# Substitutions in a nanobody against a CopG family regulator

The target is a CopG family transcriptional regulator from Deinococcus.

Target sequence: MTQVKFGRHLHEKPPFEINDLTFSGLPLSLAEERRLATSGEGETEADLMNAVLDALAEVLNARAQGRHVDAGWLTENLAPADVEGILDYLRTGTAS

Starting nanobody, numbered sequentially along the chain: EVQLVESGGGLVQAGGSLRLSCVASGISLSSFPMAWYRQPPGNERDWVATINTFGTNYADSVKGRFTVSRDNAKNTLYLQMNSLEPEDTATYYCWDVLYNIWGQGTLVTVSS

Here is the predicted structure of the unmutated complex.
């Protein structure tokens, strides 16, 4: 009989690539989900967009097996649908 | 194609209420922060509210009067506006942060 276990690492998916960079498939933590949330308090739309991209870069860099990325690189290398796909891949369970 | 379409605007007297809707197609609203902005006549677009996975945030000028909610089954974002004031007169827009897209806007006019 196996014990019932919990933990993000138990749900780790295969590594994935963005262009020539490889990232681990470790699911998003609750802290990372919170980081991805942004506040638009008194901020321009440009500021809110940058906050989202900075948060995504942090999540990706926590998984980077090579060099790190930043918001500028993400803007050049990802379409919006790619961002959705990456986040869906990294989520434990379905977020709707 | 990805679209946001606002509706529910109109003429209302001060103290009244309106509920705005923003229907999305081509994307799921449940994934990312979305926001309501408004543009008063002759002015720049102002932030009104943001909704994300963990909750909502509001501009000080609307706290306690406006409520953002979302219906994932209908792929619709709502803005419930209560205790409306003439200063709330504006074209209201929903905005998807990730896709950087805006709806066409819906006009709210609050008469004194």
């Amino acid at each position: 009989m196996t014990q019932v276990k919990f933990g993000r690492h138990l749900h780790e998916k295969p590594p994935f690539e963005i262009n020539d960079l490889t990232f681990s498939g470790l699911p998003l933590s609750l802290a990372e989900e919170r980081r991805l949330a942004t506040s638009g308090e008194g901020e321009t739309e440009a500021d809110l967009m940058n906050a989202v991209l900075d948060a995504l870069a942090e999540v990706l860099n926590a998984r980077a097996q090579g060099r790190h990325v930043d918001a500028g690189w993400l803007t050049e290398n990802l379409a919006p649908a790619d961002v959705e796909g990456i986040l869906d891949y990294l989520r434990t369970g379905t977020a709707s | 194609e990805v679209q946001l379409v606002e509706s529910g605007g109109g003429l209302v007297q001060a103290g009244g209420s309106l509920r705005l809707s923003c229907v999305a197609s081509g994307i799921s609203l449940s994934s990312f922060p979305m926001a309501w902005y408004r543009q008063p006549p002759g002015n720049e677009r102002d932030w009104v509210a943001t909704i994300n996975t963990f909750g909502t945030n509001y501009a000080d000028s609307v706290k306690g009067r406006f409520t953002v909610s979302r219906d994932n089954a209908k792929n619709t974002l709502y803005l419930q506006m209560n205790s409306l004031e003439p200063e709330d007169t504006a074209t209201y827009y929903c905005w998807d942060v990730l896709y950087n897209i805006w709806g066409q806007g819906t006009l709210v006019t609050v008469s004194s």

All structures and binding changes here are a model's predictions, not measurements.

1. Tyr58Arg with Leu98Tyr gives a predicted loss against the starting design, which remains the baseline. Tyr58 in CDR2 has no consistent contact, whereas Leu98 in CDR3 rests against target Pro80, Val83 and Glu84. The variant cannot be placed reliably, so its new contacts are unknown. Tyrosine may be too bulky for the leucine's site, but either substitution could be responsible.

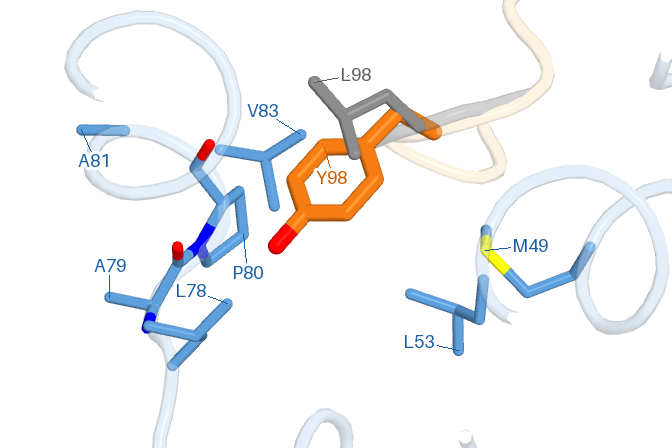
Leu98Tyr, with the old side chain in gray, the new one in orange, and target residues including Met49, Pro80 and Val83 in blue. In every panel, a dashed line is a polar contact in that particular model; the text goes by what most predictions agree on, which may be fewer bonds.

2. Tyr99Glu underperforms in silico. This CDR3 tyrosine lies against target Pro80 and Glu84 and hydrogen bonds to the latter. No dependable pose emerges for the variant, but glutamate would remove the ring and bring a negative charge toward an acidic partner, both plausible penalties.

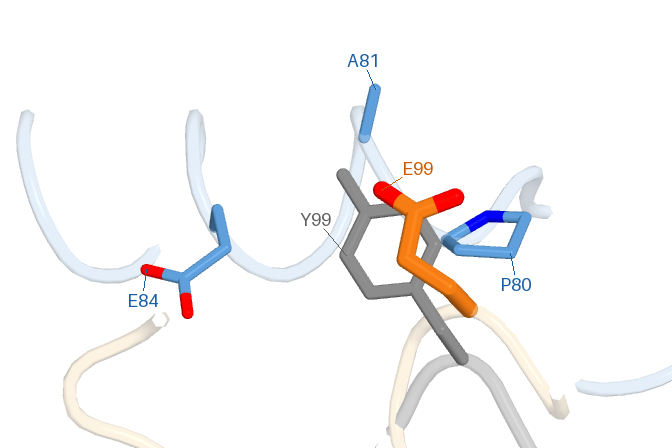
Tyr99Glu beside target Pro80, Ala81 and Glu84.

3. Ser30Thr with Leu98Ile leaves predicted binding about the same, and neither is kept. Binder position 30, in CDR1, has no lasting contact with either side chain. Ile98 retains target Pro80 and Val83 and trades Glu84 for Val52, while binder Trp95 loses target Met49. This largely nonpolar patch appears to accept either isomer.

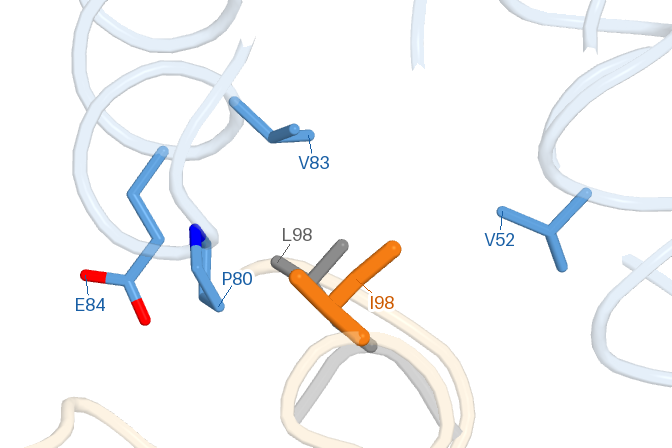
Leu98Ile among target Val52, Pro80, Val83 and Glu84.

4. Ser31Lys is essentially neutral in silico, so the baseline stands. The CDR1 serine only grazes target Arg91, whereas lysine reaches target Asp88 and forms a salt bridge. Such a pair may barely repay the cost of shedding water and restraining a flexible side chain.

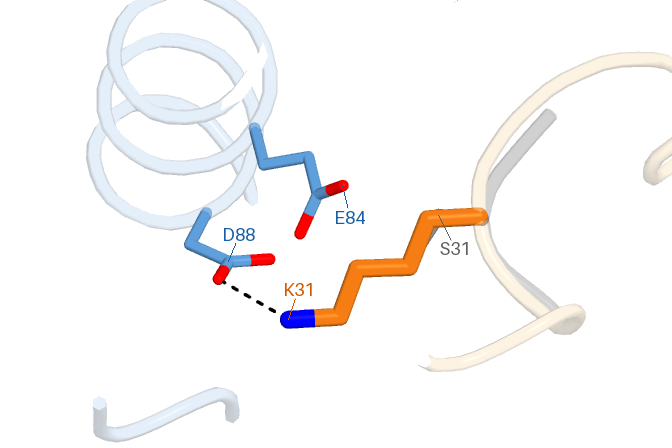
Ser31Lys with target Glu84 and Asp88.

5. The Phe32His variant is expected to be a weaker binder. Phe32 in CDR1 covers target Val83 and Leu87, two hydrophobic residues on one face of a helix. The more polar histidine probably suits that surface less well, although the modelled complex is too uncertain to show where it goes.

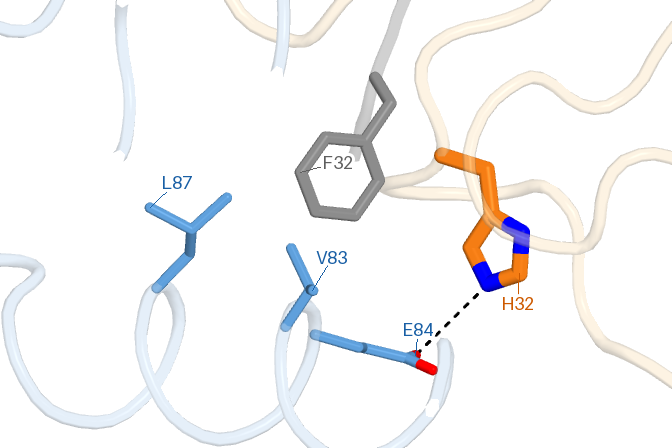
Phe32His near target Val83, Glu84 and Leu87.

6. Phe54Trp with Trp95Leu produces little predicted change and is not adopted. In CDR2, Trp54 keeps the phenylalanine's contacts with target Glu33, Arg34 and Ala37, adding Leu30 and a hydrogen bond to the Glu33 backbone. In CDR3, the smaller Leu95 holds target Glu45 but gives up Leu48 and Met49, and binder Val97 and Asn100 also lose packing. A gain in one loop may offset a loss in the other.

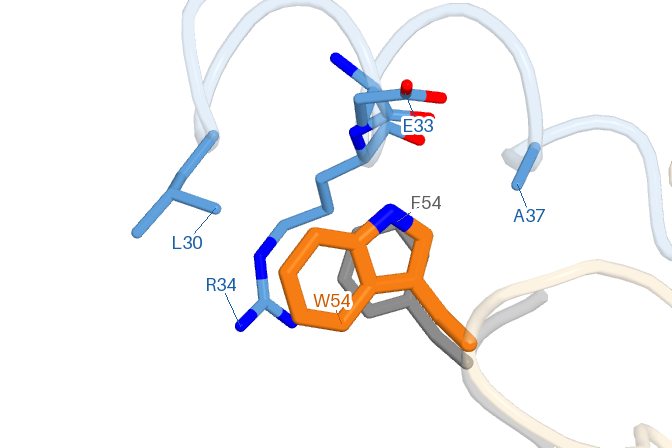
Phe54Trp alongside target Leu30, Glu33, Arg34 and Ala37.

7. Combining Ala35Val and Tyr99Leu brings a predicted loss. Binder Ala35 only brushes target Leu48, while Tyr99 supplies packing and a hydrogen bond to target Glu84 that a leucine side chain cannot make. Without a trustworthy pose, loss of that bond cannot be separated from possible crowding by the valine.

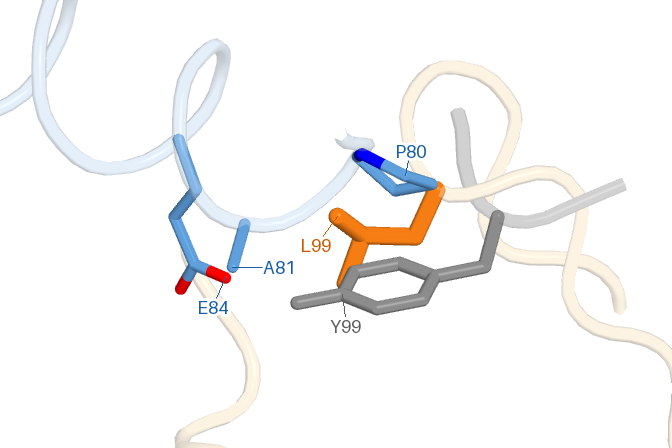
Tyr99Leu with target Pro80, Ala81 and Glu84.

8. Tyr99Ile underperforms the baseline in silico. Its placement is uncertain, but isoleucine offers neither a flat ring for target Pro80 nor a hydroxyl for target Glu84. Since both an acidic and a hydrophobic replacement fare worse alone, charge repulsion is unlikely to be the whole explanation at this position.

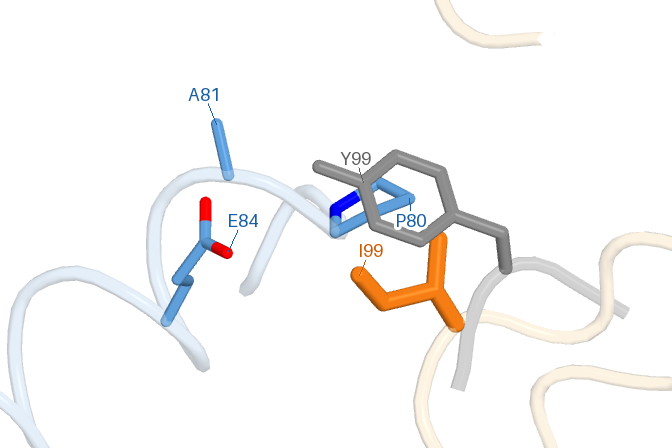
Tyr99Ile next to target Pro80, Ala81 and Glu84.

9. Pro33Leu with Asn57Arg yields a predicted gain and becomes the baseline. Pro33 in CDR1 merely skims target Leu36, Ala37 and Thr38, whereas leucine meets the hydrophobic Val52. In CDR2, Arg57 turns the asparagine's contact with target Glu41 into a salt bridge and adds Thr38. Binder Phe54 also gains target Leu28, Leu36 and Arg91, though it loses Arg34 and some packing disappears elsewhere. Both new side chains suit their partners, so neither can take sole credit.

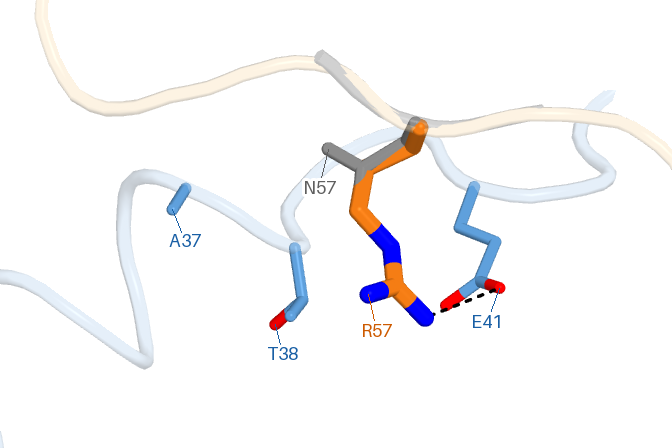
Asn57Arg near target Ala37, Thr38 and Glu41, with the old binder superimposed on the new pose.

10. Phe32His with Leu33Phe outperforms that baseline in silico, and both are carried forward. Binder Phe32 has been covering target Val52, Val83 and Leu87; histidine instead hydrogen bonds to Glu84. Phe33 keeps the leucine's contact with target Val52 and takes over Leu87. This handover may explain the contrast with variant 5: histidine seems acceptable once a neighboring ring covers the hydrophobic surface.

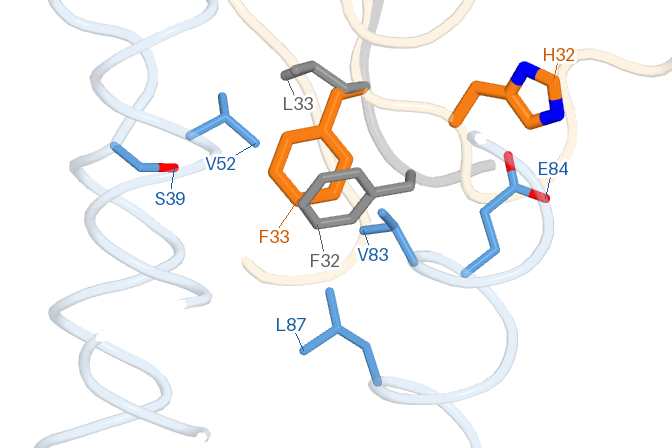
Phe32His and Leu33Phe among target Val52, Val83, Glu84 and Leu87.

11. Gly55Phe causes a large predicted loss. The CDR2 glycine scarcely meets target Ala37, and the new ring lies against Ala37 and Gly40. Its neighbors pay for this: binder Asn52 loses its hydrogen bond to the target Leu36 backbone, Phe54 loses target Ala37, and Arg57 loses target Thr38. The added bulk probably displaces a loop that already fits closely.

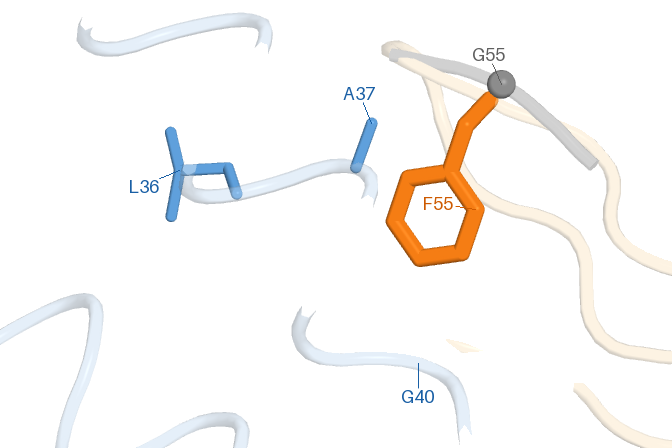
Gly55Phe beside target Leu36, Ala37 and Gly40.

12. With Thr50Tyr, the nanobody is expected to be a stronger binder, and this becomes the baseline. The short CDR2 threonine hardly reaches target Gly40 and Leu48. Tyrosine settles against both, as well as Ser39 and Val52, and hydrogen bonds to Ser39. It appears to fill unused space with a ring for packing and a polar group for bonding, outweighing the lost contact between binder Phe54 and target Leu87.

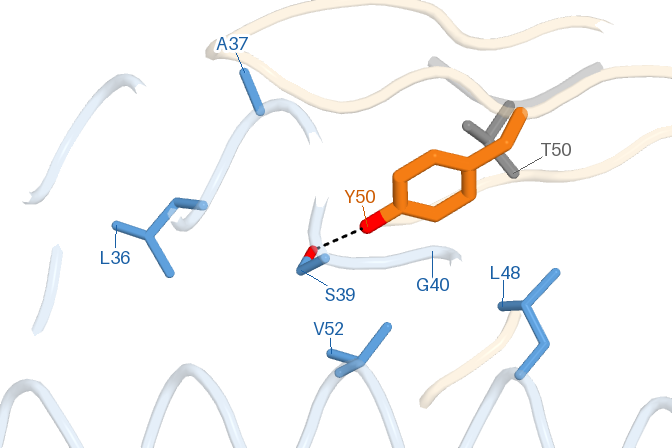
Thr50Tyr among target Ser39, Gly40, Leu48 and Val52.

13. Phe33Met with Thr53Ala underperforms in silico. Methionine keeps target Val52 but loses Leu87, while binder position 53 in CDR2 stays in marginal contact with target Arg91. Binder Tyr50 also parts from target Ser39, and Asn100 from target Met49. The contacts point toward position 33, although this pair alone cannot establish that.

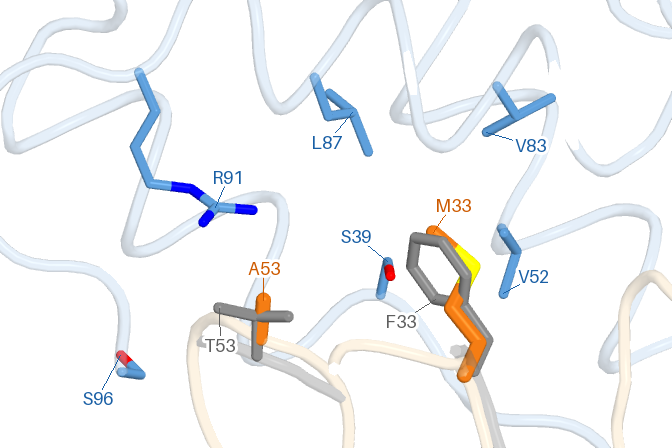
Phe33Met and Thr53Ala with target Ser39, Val52, Leu87 and Arg91.

14. A large predicted loss follows from Phe54Ser with Val97Tyr. In the baseline, Phe54 lies across target Leu28, Glu33, Leu36 and Ala37, and Val97 in CDR3 fits against target Leu48 and Met49. The variant has no reliable modelled arrangement. Serine may leave the first patch uncovered, tyrosine may overfill the second, or both may happen.

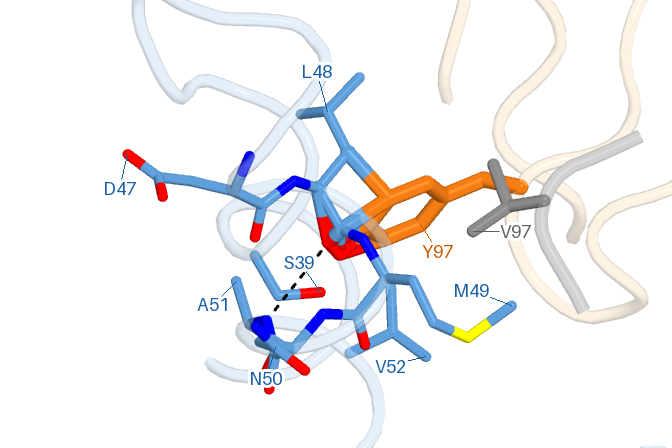
Val97Tyr near target Leu48, Met49 and Val52.

15. The variant carrying Ala35Tyr and Arg57Lys is expected to be a much weaker binder. Lys57 forms a salt bridge with target Glu41 but lacks the arginine's contact with Thr38. Tyr35 extends well beyond the alanine, pressing on target Gly40 and Leu48 and hydrogen bonding to the Gly40 backbone. Meanwhile, binder Tyr50 loses packing against target Ser39, Leu48 and Val52. The tyrosines may compete for one space, though the lysine could contribute too.

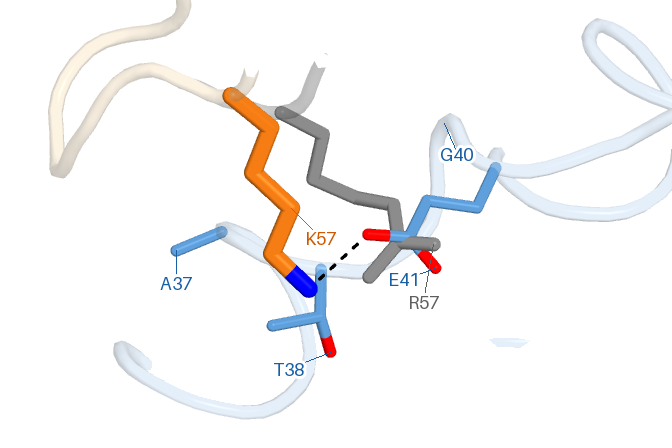
Arg57Lys alongside target Ala37, Thr38, Gly40 and Glu41.

16. Phe54Val with Leu98Val underperforms by a wide margin in silico. Val54 still touches target Glu33 and Ala37 but no longer reaches Leu28 or Leu36, whereas Val98 preserves contact with target Pro80 and Val83. Binder Tyr50 loses target Val52, and new packing by binder Phe33 and Asn52 evidently does not compensate. Loss of the ring is the likelier cause, but it is not tested alone.

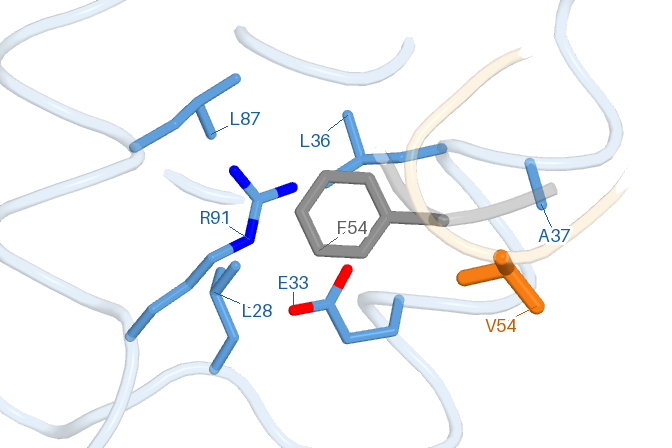
Phe54Val among target Leu28, Glu33, Leu36 and Ala37.

17. Phe33Met on its own gives a predicted loss. As in variant 13, methionine holds target Val52 and releases Leu87, binder Tyr50 loses its bond and packing with target Ser39, and binder Asn100 loses target Met49. Thr53Ala is therefore not needed for the decline. The rigid ring seems to bridge two target helices while supporting the fit of Tyr50.

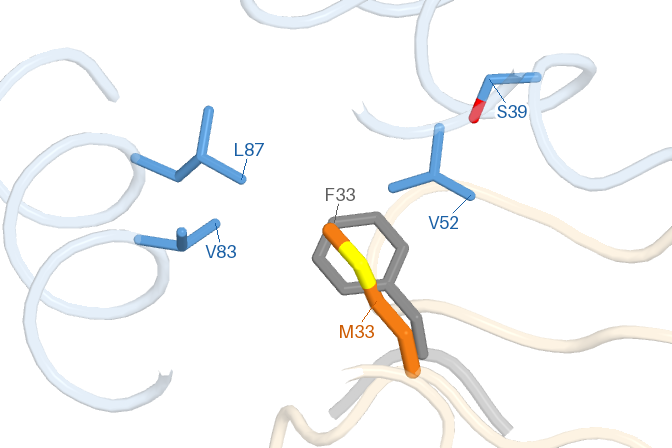
Phe33Met with target Ser39, Val52, Val83 and Leu87.

18. Tyr50Met with Leu98Ile is expected to make a weaker binder, so the baseline stays. Met50 touches target Ser39 and Gly40 but lacks the tyrosine's hydrogen bond and its reach to Leu48 and Val52. Ile98 keeps target Pro80 and Val83 and adds Val52. Because Leu98Ile is tolerated in variant 3, albeit on an earlier baseline, Tyr50Met is the more probable cause.

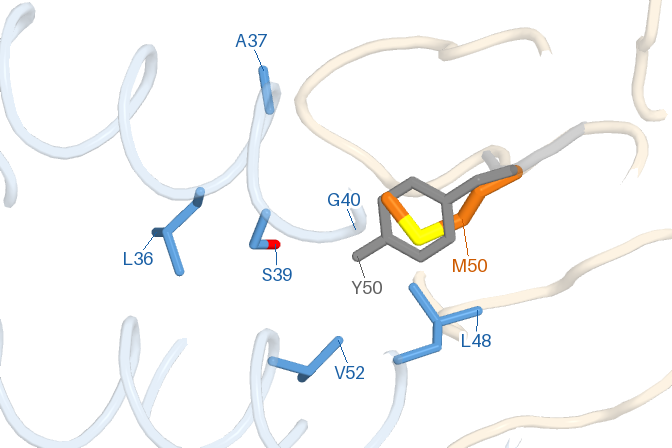
Tyr50Met beside target Ser39, Gly40, Leu48 and Val52.

The best design overall is variant 12, which differs from the start by Phe32His, Pro33Phe, Thr50Tyr and Asn57Arg. It shows a large predicted gain over the starting nanobody, and its interface is modelled with confidence.

Final sequence: EVQLVESGGGLVQAGGSLRLSCVASGISLSSHFMAWYRQPPGNERDWVAYINTFGTRYADSVKGRFTVSRDNAKNTLYLQMNSLEPEDTATYYCWDVLYNIWGQGTLVTVSS

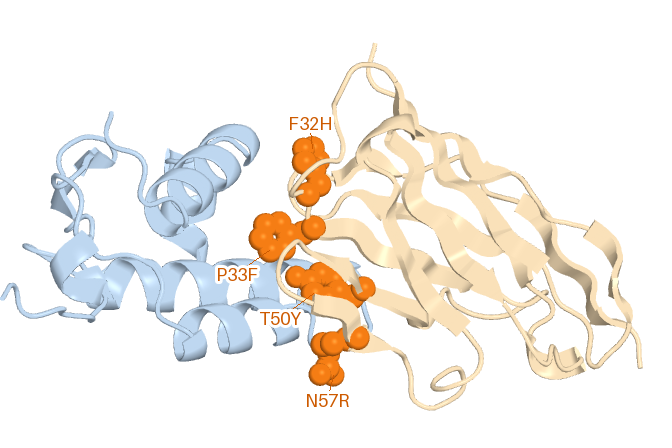
The whole final complex, with the target in pale blue, the binder in pale orange, and the side chains that differ from the start as orange spheres.

The predictions favor a binder that covers this target's hydrophobic surfaces with well-placed aromatic rings. Binder Phe33 spans target Val52 and Leu87, Tyr50 reaches target Leu48 and Val52 while bonding to Ser39, and Phe54 covers target Leu28, Leu36 and Ala37. In CDR3, they favor keeping Tyr99 against target Pro80 and Glu84, with leucine or isoleucine at position 98. The best design also retains Trp95 and Val97 over target Leu48 and Met49, and framework Tyr37, Trp47 and Trp102 along target Glu43 to Glu45.

Polar side chains complement this core, with binder His32 at target Glu84 and Arg57 at target Glu41, although each is favored only as part of a pair of substitutions. An extra salt bridge need not help, as binder Lys31 shows.

The predictions argue against replacing the binder's rings at positions 33 and 99 with nonaromatic side chains, and probably those at 50 and 54 as well. They also disfavor His32 without a neighboring ring to cover target Leu87, and bulk at position 55 or possibly 35 and 97. New contacts seem most useful when they fill vacant space and leave their neighbors' main interactions intact.